A minibinder against a YceI family protein, variant by variant

The starting design was a helical minibinder of 92 residues, lying across strands of a YceI family protein from Paracoccaceae. Structures and outcomes alike are model predictions, and experiments might show something different.

Target: MIRAIPTILAFMAVPLAAYAEPQAYRIDTSHSQAVFSFNHHGFSQVSGILTGISGTILFDRDAPEASSVTAAIPLASLTTGHEDQDRDILSPDFLGAEKAPEVTFRSSSIEVVGIDRALIGGELSLNGITKQVVLDTVLRKDGVSMKGTPTLGLEATTTLLRSDFGAGRSAPDNSDMIEVRLSIEAAQAGQQ

Starting design: MARRRRFTYKDLLEMLEGATSEQREAAKEAYRKARREAREEAEARGGGRPARSALRADDDFDQDEFIARLKAVLEGLGIDTSALDQPEFRRR

In silico complex, binder last:
């Protein structure tokens, strides 16, 4: 019987105390974006980019399902590369940006579903209406930036129904489904 | 012969085209609840030994149990569940 390991257990117990607190990461607006797409009349998929994503990730590395996310995206950041199309997409018939200029998200659940992969359930507010969505999220990197700051790289995908948000006019000519891909960097928030 | 694939949130939303807003929100909640319950049932059958939560894969997820739970709720909501019977999602 080996009884020579009580010191190792005590040493490991000290690091385990860090499991009790999630760490805050602030979304880096300059390196975070959303790409969306929808079908235009059956002829093509129209894509656009949204930037200026802000928010906070409370990340519990040792209990990821206890983590949380809040985020906001200004719709004014939208571009498809064509101004008339951007105006149409931001119109009341589509995203309704005039009435509600930001898209917001607040997580309510996180389910780990694979190595570095989770389903994040939560509430999305768009066009002044709040509905449940699920983000299929991959943690691409949990590392340290060149400046020495702990930094997360995340990707997520989801699908939105415009009709969920009172923005389903022109469906099915322009698809009700909007495919969304998020690319997020977030740096650990320093205490200042 | 054909490998089955996981039923996704997008697959759920495809079933909900034409559903009312109330039906859609209830179905999204059913999706999350059915996933949680199927996972909890699989863990109970595995003898209760916890895996490391940060590294646990979804390998033990019982999709047949998940689909059965989801289907029961969606039928109660009046949603057509025929898509859940497709062989691409079911064990042979």
């Amino acid at each position: 019987m080996i009884r020579a390991i009580p010191t190792i257990l005590a040493f490991m117990a000290v690091p385990l105390a860090a499991y009790a607190e999630p760490q805050a990461y602030r979304i880096d607006t300059s390196h975070s974006q959303a790409v969306f797409s929808f079908n235009h009349h059956g002829f093509s998929q129209v894509s656009g980019i949204l930037t200026g994503i802000s928010g906070t990730i409370l990340f519990d590395r040792d209990a990821p399902e206890a983590s949380s996310v809040t985020a906001a995206i200004p719709l004014a950041s939208l571009t498809t590369g064509h101004e008339d199309q951007d105006r149409d997409i931001l119109s009341p018939d589509f995203l309704g940006a005039e009435k509600a200029p930001e898209v917001t998200f607040r997580s309510s659940s996180i389910e780990v579903v694979g190595i570095d992969r989770a389903l994040i359930g939560g509430e999305l507010s768009l066009n002044g209406i709040t509905k449940q969505v699920v983000l299929d999220t991959v943690l691409r990197k949990d590392g340290v930036s060149m400046k020495g700051t702990p930094t997360l790289g995340l990707e997520a995908t989801t699908t939105l129904l415009r009709s969920d948000f009172g923005a389903g006019r022109s469906a099915p000519d322009n698809s009700d489904m909007i495919e969304v891909r998020l690319s997020i960097e977030a740096a650990q928030a320093g205490q200042q | 012969m054909a490998r089955r694939r996981r039923f996704t949130y997008k697959d759920l939303l495809e079933m909900l085209e034409g559903a009312t807003s109330e039906q859609r929100e209830a179905a999204k909640e059913a999706y999350r609840k059915a996933r949680r319950e199927a996972r909890e049932e699989a863990e109970a059958r595995g003898g209760g030994r916890p895996a490391r939560s940060a590294l646990r894969a979804d390998d033990d997820f019982d999709q047949d149990e998940f689909i059965a739970r989801l289907k029961a709720v969606l039928e109660g909501l009046g949603i057509d569940t025929s898509a859940l019977d497709q062989p691409e999602f079911r064990r042979r």

The binder's first helix set Tyr9 and Leu13 against a largely nonpolar target patch: Val133, Val134, Thr159 and Leu161. Its second helix made mostly polar contacts, from the target's Lys131 and Asp164 across to Glu111, and its third reached the target's Glu65 and Val113. Every mutation below was in the binder, every contact partner belongs to the target, and each variant was built on and compared with the running best.

We begin with leucine 13 to isoleucine, tyrosine 31 to lysine and alanine 54 to serine. Leu13 had rested on Thr159 and Leu161, Tyr31 grazed Leu119 and Val134, and Ala54 had no stable partner. Introducing the trio sharply decreased predicted affinity. No reliable pose emerged, and the blame could not be divided.

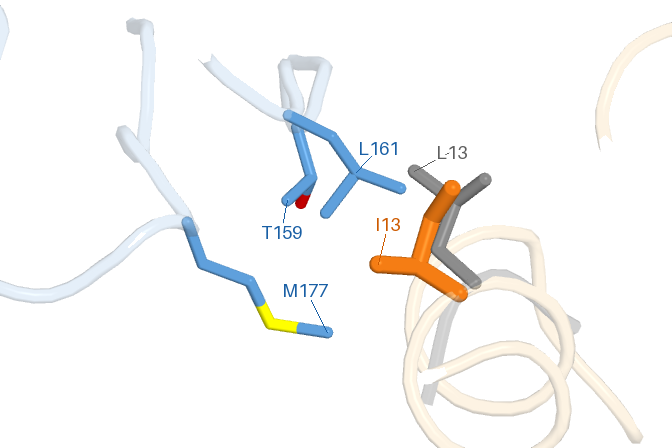
Leucine 13 to isoleucine, overlaid on the earlier pose near Thr159 and Leu161, with the old side chain gray, the new one orange and target residues blue. Dashes in these pictures mark polar contacts in a single prediction; the text goes by what most predictions agree on, which may be fewer bonds.

Next came leucine 13 to lysine, glutamate 17 to tyrosine and serine 53 to alanine. Beside Leu13's packing, Glu17 only brushed Met177, and Ser53, in a loop, brushed Val112. The computed call on binding was strongly unfavorable. The model could not place the binder with confidence. A charge against Leu161 may have been costly, though it was not tested alone.

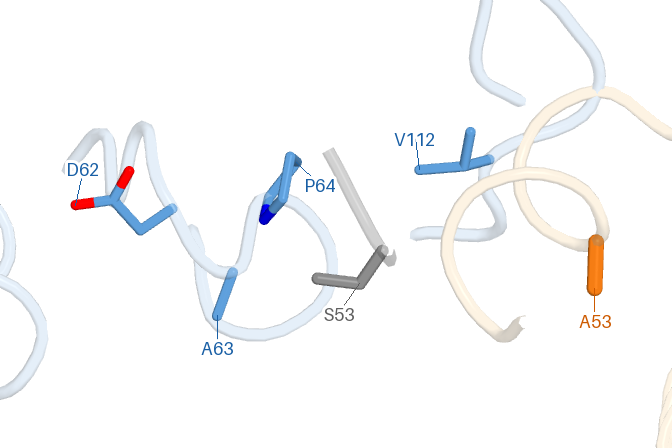
Serine 53 to alanine, overlaid on the earlier pose near the target's Pro64 and Val112.

Glutamate 14 to serine changed a first-helix residue that lay against Met177. Introduced into the binder, it gave improved predicted affinity and became the running best. Ser14 hardly reached Met177, while the binder's Tyr31 settled onto Val134. Perhaps removing a charge from beside the nonpolar methionine helped.

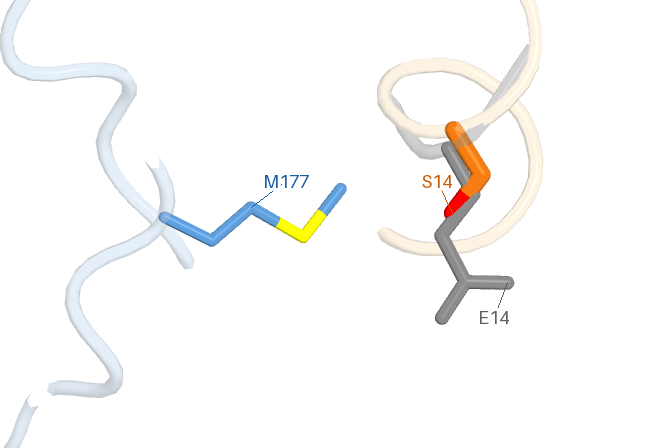
Glutamate 14 to serine, beside the target's Met177.

Tyrosine 9 to phenylalanine removed the hydroxyl from the ring lying on Val133 and Val134. This greatly decreased modelled affinity, leaving no trustworthy pose. Since the ring remained, a hydrogen-bonding group seemed to matter here.

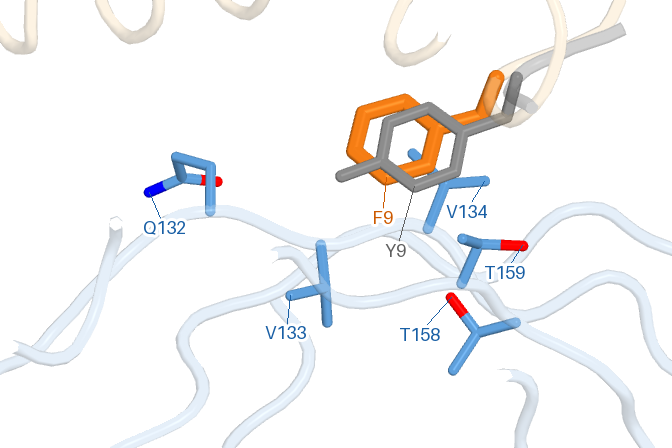
Tyrosine 9 to phenylalanine, near the target's Gln132, Val133 and Val134.

Another variant combined arginine 24 to leucine, arginine 32 to phenylalanine and leucine 55 to methionine. Arg24 had contacted Leu161, hydrogen-bonded to Ser163 and formed a salt bridge with Asp164. Arg32 lay on Gly121 and Val134 and bonded to Gln132, while Leu55 touched Ile115. The predicted effect on binding was very unfavorable. The pose became uncertain; losing Arg24's polar bonds was one plausible cause among several.

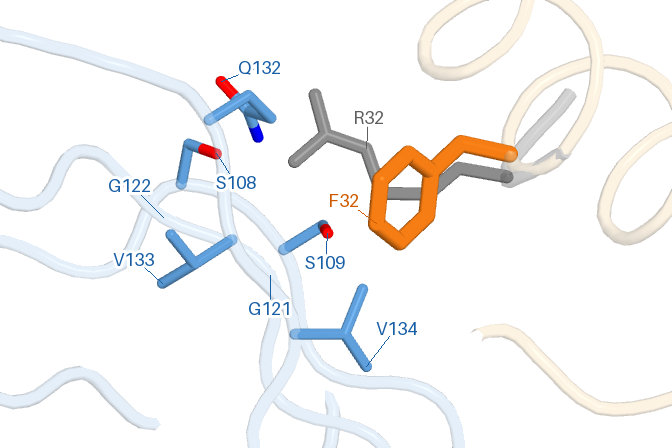
Arginine 32 to phenylalanine, near the target's Gly121, Gln132 and Val134.

Alanine 54 to isoleucine enlarged a third-helix residue that skimmed Val112 and Gly114. Computed affinity was severely compromised. The binder adopted a different pose, with Ile54 against Phe59, Asp116, Leu139 and Asp142. The original arrangement may have lacked room for a branched side chain.

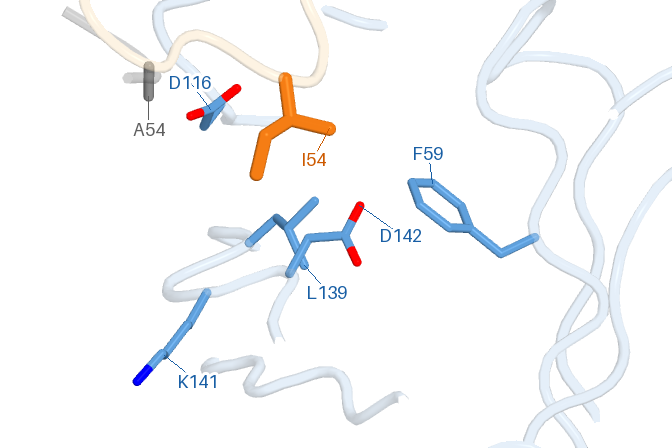
Alanine 54 to isoleucine, with the old binder overlaid on the new pose, near the target's Phe59, Asp116 and Leu139.

Lysine 28 to asparagine altered a second-helix residue that lay along Gln132, bonded to its backbone and paired with Asp164. The mutation decreased predicted affinity steeply, and no dependable pose remained. Asparagine, short and neutral, probably could not bridge those partners.

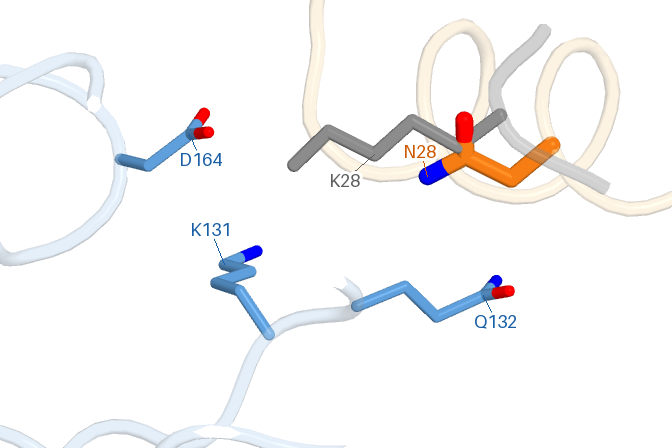
Lysine 28 to asparagine, overlaid on the earlier pose near the target's Gln132 and Asp164.

Glutamate 25 to lysine reversed a nearby charge. Glu25 had packed against Lys131 and Gln132 and hydrogen-bonded with the latter, but sat close to the like-charged Asp164. The model's verdict on binding was strongly unfavorable, with the placement unresolved. Repulsion from Lys131 may have outweighed any attraction to Asp164.

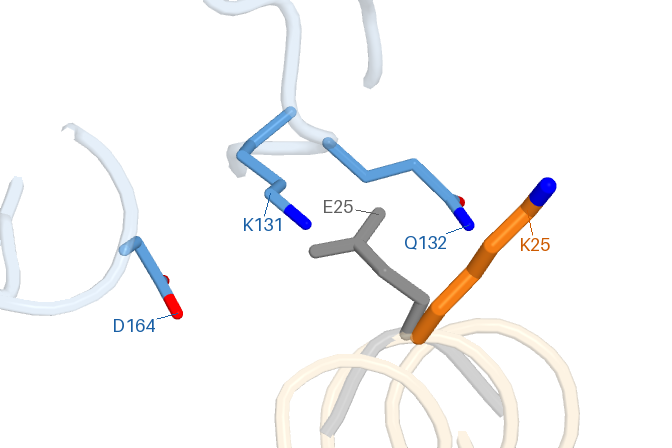
Glutamate 25 to lysine, overlaid on the earlier pose near the target's Lys131 and Asp164.

Arginine 6 to methionine neutralized a loop residue that sat near another positive charge, the target's Arg117. Expected affinity was badly compromised, and the binder found no convincing pose. The contacts did not explain this.

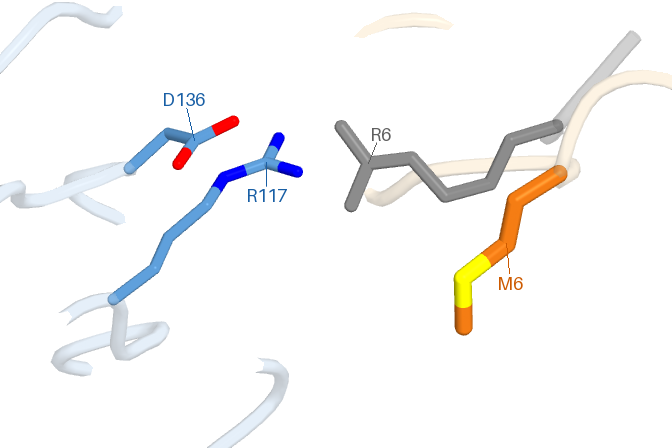
Arginine 6 to methionine, overlaid on the earlier pose near the target's Arg117 and Asp136.

Aspartate 58 to phenylalanine put a ring in the third helix, where Asp58 lightly touched Val113 and Gly114. It greatly decreased predicted affinity. With no reliable pose and such faint earlier contacts, the cause stayed unclear.

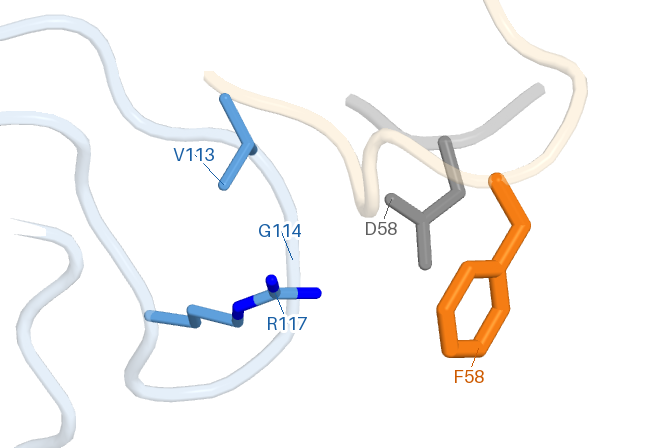
Aspartate 58 to phenylalanine, overlaid on the earlier pose near the target's Val113 and Gly114.

Arginine 32 to histidine changed, by itself, the residue touching Gly121, Val134 and Gln132. The computed effect on binding was highly unfavorable. His32 merely grazed Ser109, Gly121 and Val134, and the binder's Arg24 and Glu25 lost hydrogen bonds to Ser163 and Gln132. A rigid ring may have unseated the second helix.

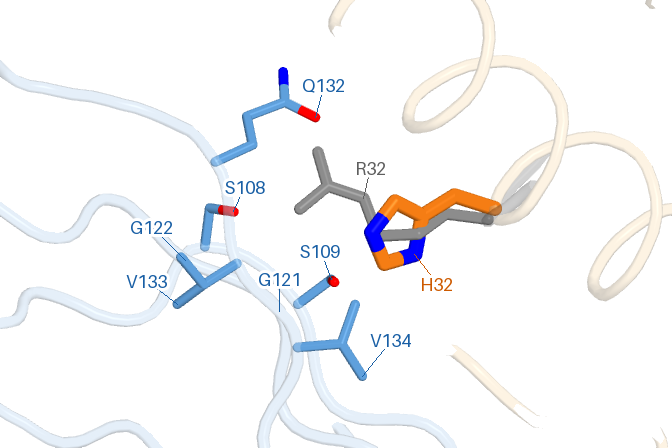
Arginine 32 to histidine, near the target's Ser109, Gly121 and Val134.

Glutamate 25 to leucine, arginine 32 to phenylalanine and aspartate 58 to glutamate then came together. Glu25 and Arg32 had both bonded to Gln132, while Asp58 skimmed Val113 and Gly114. Modelled affinity was heavily compromised, with no credible pose. A ring at 32 was again suspect, as was losing the acid near Lys131, but neither was isolated.

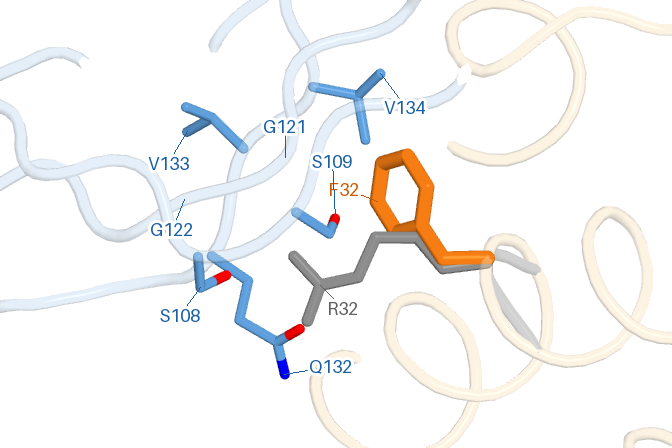
Arginine 32 to phenylalanine, overlaid on the earlier pose near the target's Gly121, Gln132 and Val134.

Arginine 32 to alanine cut back the side chain that met Gly121, Val134 and Gln132. It increased predicted affinity, and this variant became the running best. Ala32 had no lasting contact. The binder's Lys10 gained packing on Thr159, while Glu25 and Tyr31 lost theirs on Gln132 and Val134. Arginine's contacts were apparently dispensable, and a small, helix-friendly residue may have fitted where a ring could not.

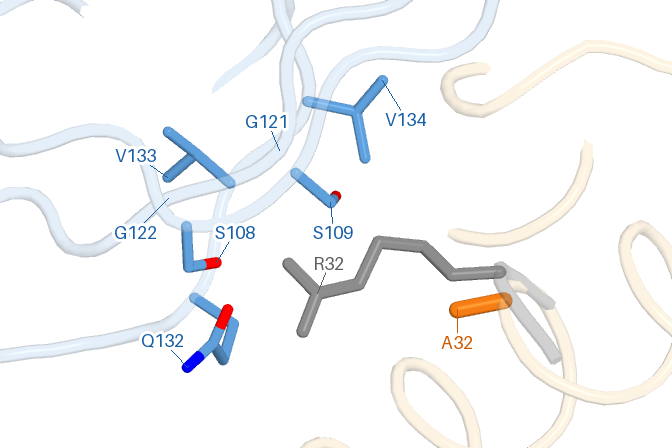
Arginine 32 to alanine, near the target's Gly121, Gln132 and Val134.

Tyrosine 9 to histidine followed. By now Tyr9 both covered Val133 and Val134 and hydrogen-bonded to the backbone of Gln132. The predicted effect on binding was unfavorable. His9 kept only Val134, and the binder's Arg24, Glu25 and Lys28 each lost a contact. The smaller ring, though polar, probably covered too little of the patch.

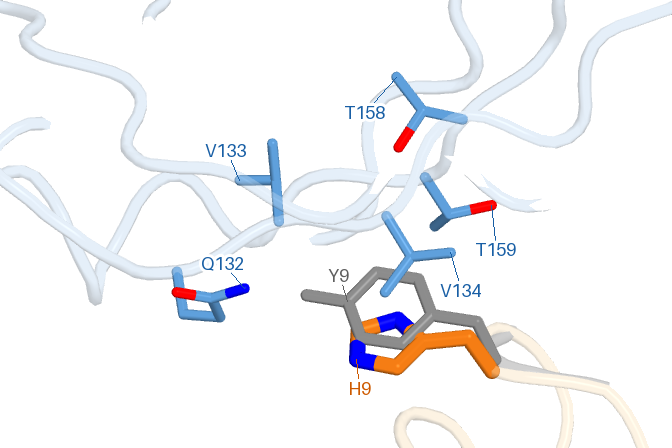
Tyrosine 9 to histidine, near the target's Gln132, Val133 and Val134.

Then came tyrosine 9 to tryptophan, leucine 13 to methionine and glutamate 25 to aspartate. Tyr9 had the contacts just described, Leu13 lay on Thr159 and Leu161, and Glu25 touched Lys131 and bonded to Gln132's backbone, still near Asp164. Computed affinity was improved, making this the running best. Trp9 spread over Gln132, Val133 and Val134 and hydrogen-bonded to Thr159's backbone. Met13 kept leucine's partners, Asp25 formed a salt bridge with Lys131, and the binder's Lys10, Ser14 and Glu17 closed onto Met177. A broad ring with a donor and a better-placed acid both made chemical sense, but no single mutation could be credited.

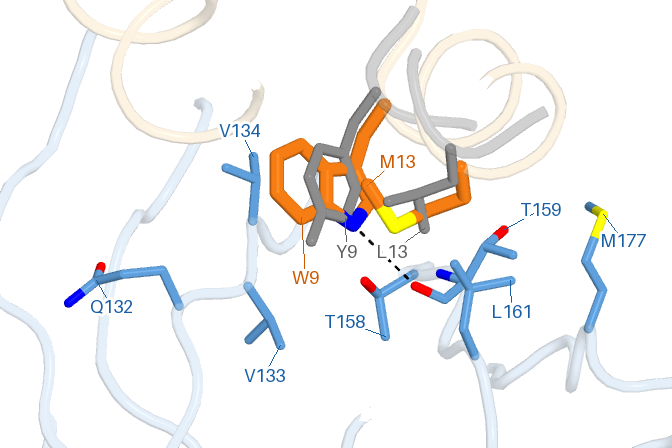
Tyrosine 9 to tryptophan and leucine 13 to methionine, near the target's Val133, Val134, Thr159 and Leu161.

Glutamate 17 to glutamine removed the charge from a residue now resting on Met177. It left predicted affinity essentially unchanged, and the running best stood. Gln17 made the same contact, suggesting that charge mattered little there.

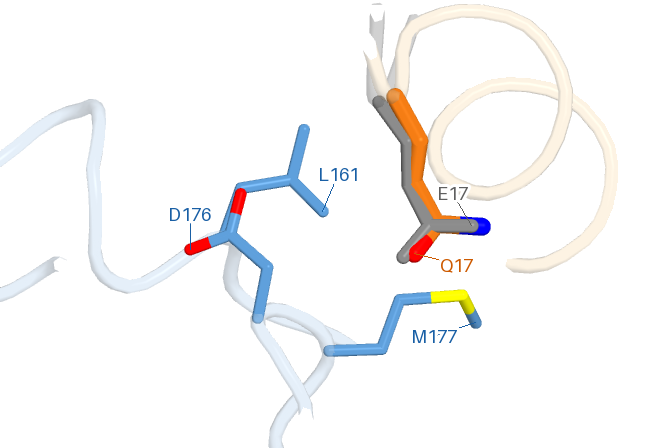
Glutamate 17 to glutamine, near the target's Asp176 and Met177.

The overall best therefore carried tyrosine 9 to tryptophan, leucine 13 to methionine, glutamate 14 to serine, glutamate 25 to aspartate and arginine 32 to alanine. It was predicted to bind far better than the starting design, through a confidently modelled interface.

Final design: MARRRRFTWKDLMSMLEGATSEQRDAAKEAYAKARREAREEAEARGGGRPARSALRADDDFDQDEFIARLKAVLEGLGIDTSALDQPEFRRR

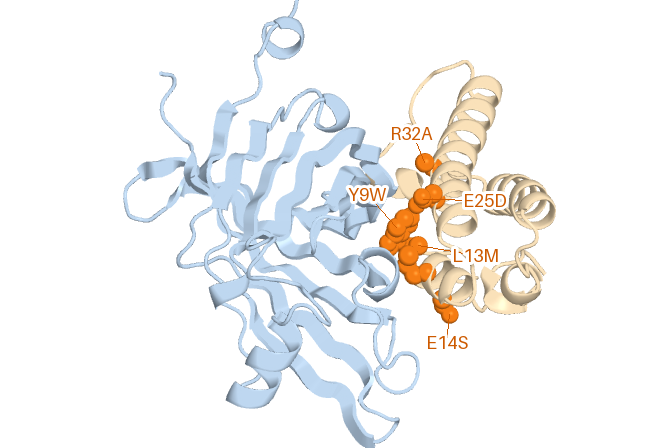
The whole final complex, with the target pale blue, the binder pale orange and side chains differing from the start as orange spheres.

So what did this target want? On the binder's first helix, the predictions favored a large aromatic with a hydrogen-bond donor at 9, over the target's Val133 and Val134, and leucine or methionine at 13, against Thr159 and Leu161. Beside Met177, they preferred serine at 14 and accepted glutamate or glutamine at 17.

On the second helix, they favored complementary charges: an acid at 25 facing the target's Lys131, and long basic side chains at 24 and 28 facing Asp164, though 24 was never changed alone. The binder's Lys10, Arg35 and Arg39 added salt bridges to the target's Glu179, Glu111 and Glu65, but went untested. Small residues were favored at 32 and 54. The predictions argued against phenylalanine or histidine at 9, lysine at 25, asparagine at 28, rings at 32 or 58, isoleucine at 54 and, for reasons unexplained, methionine at 6.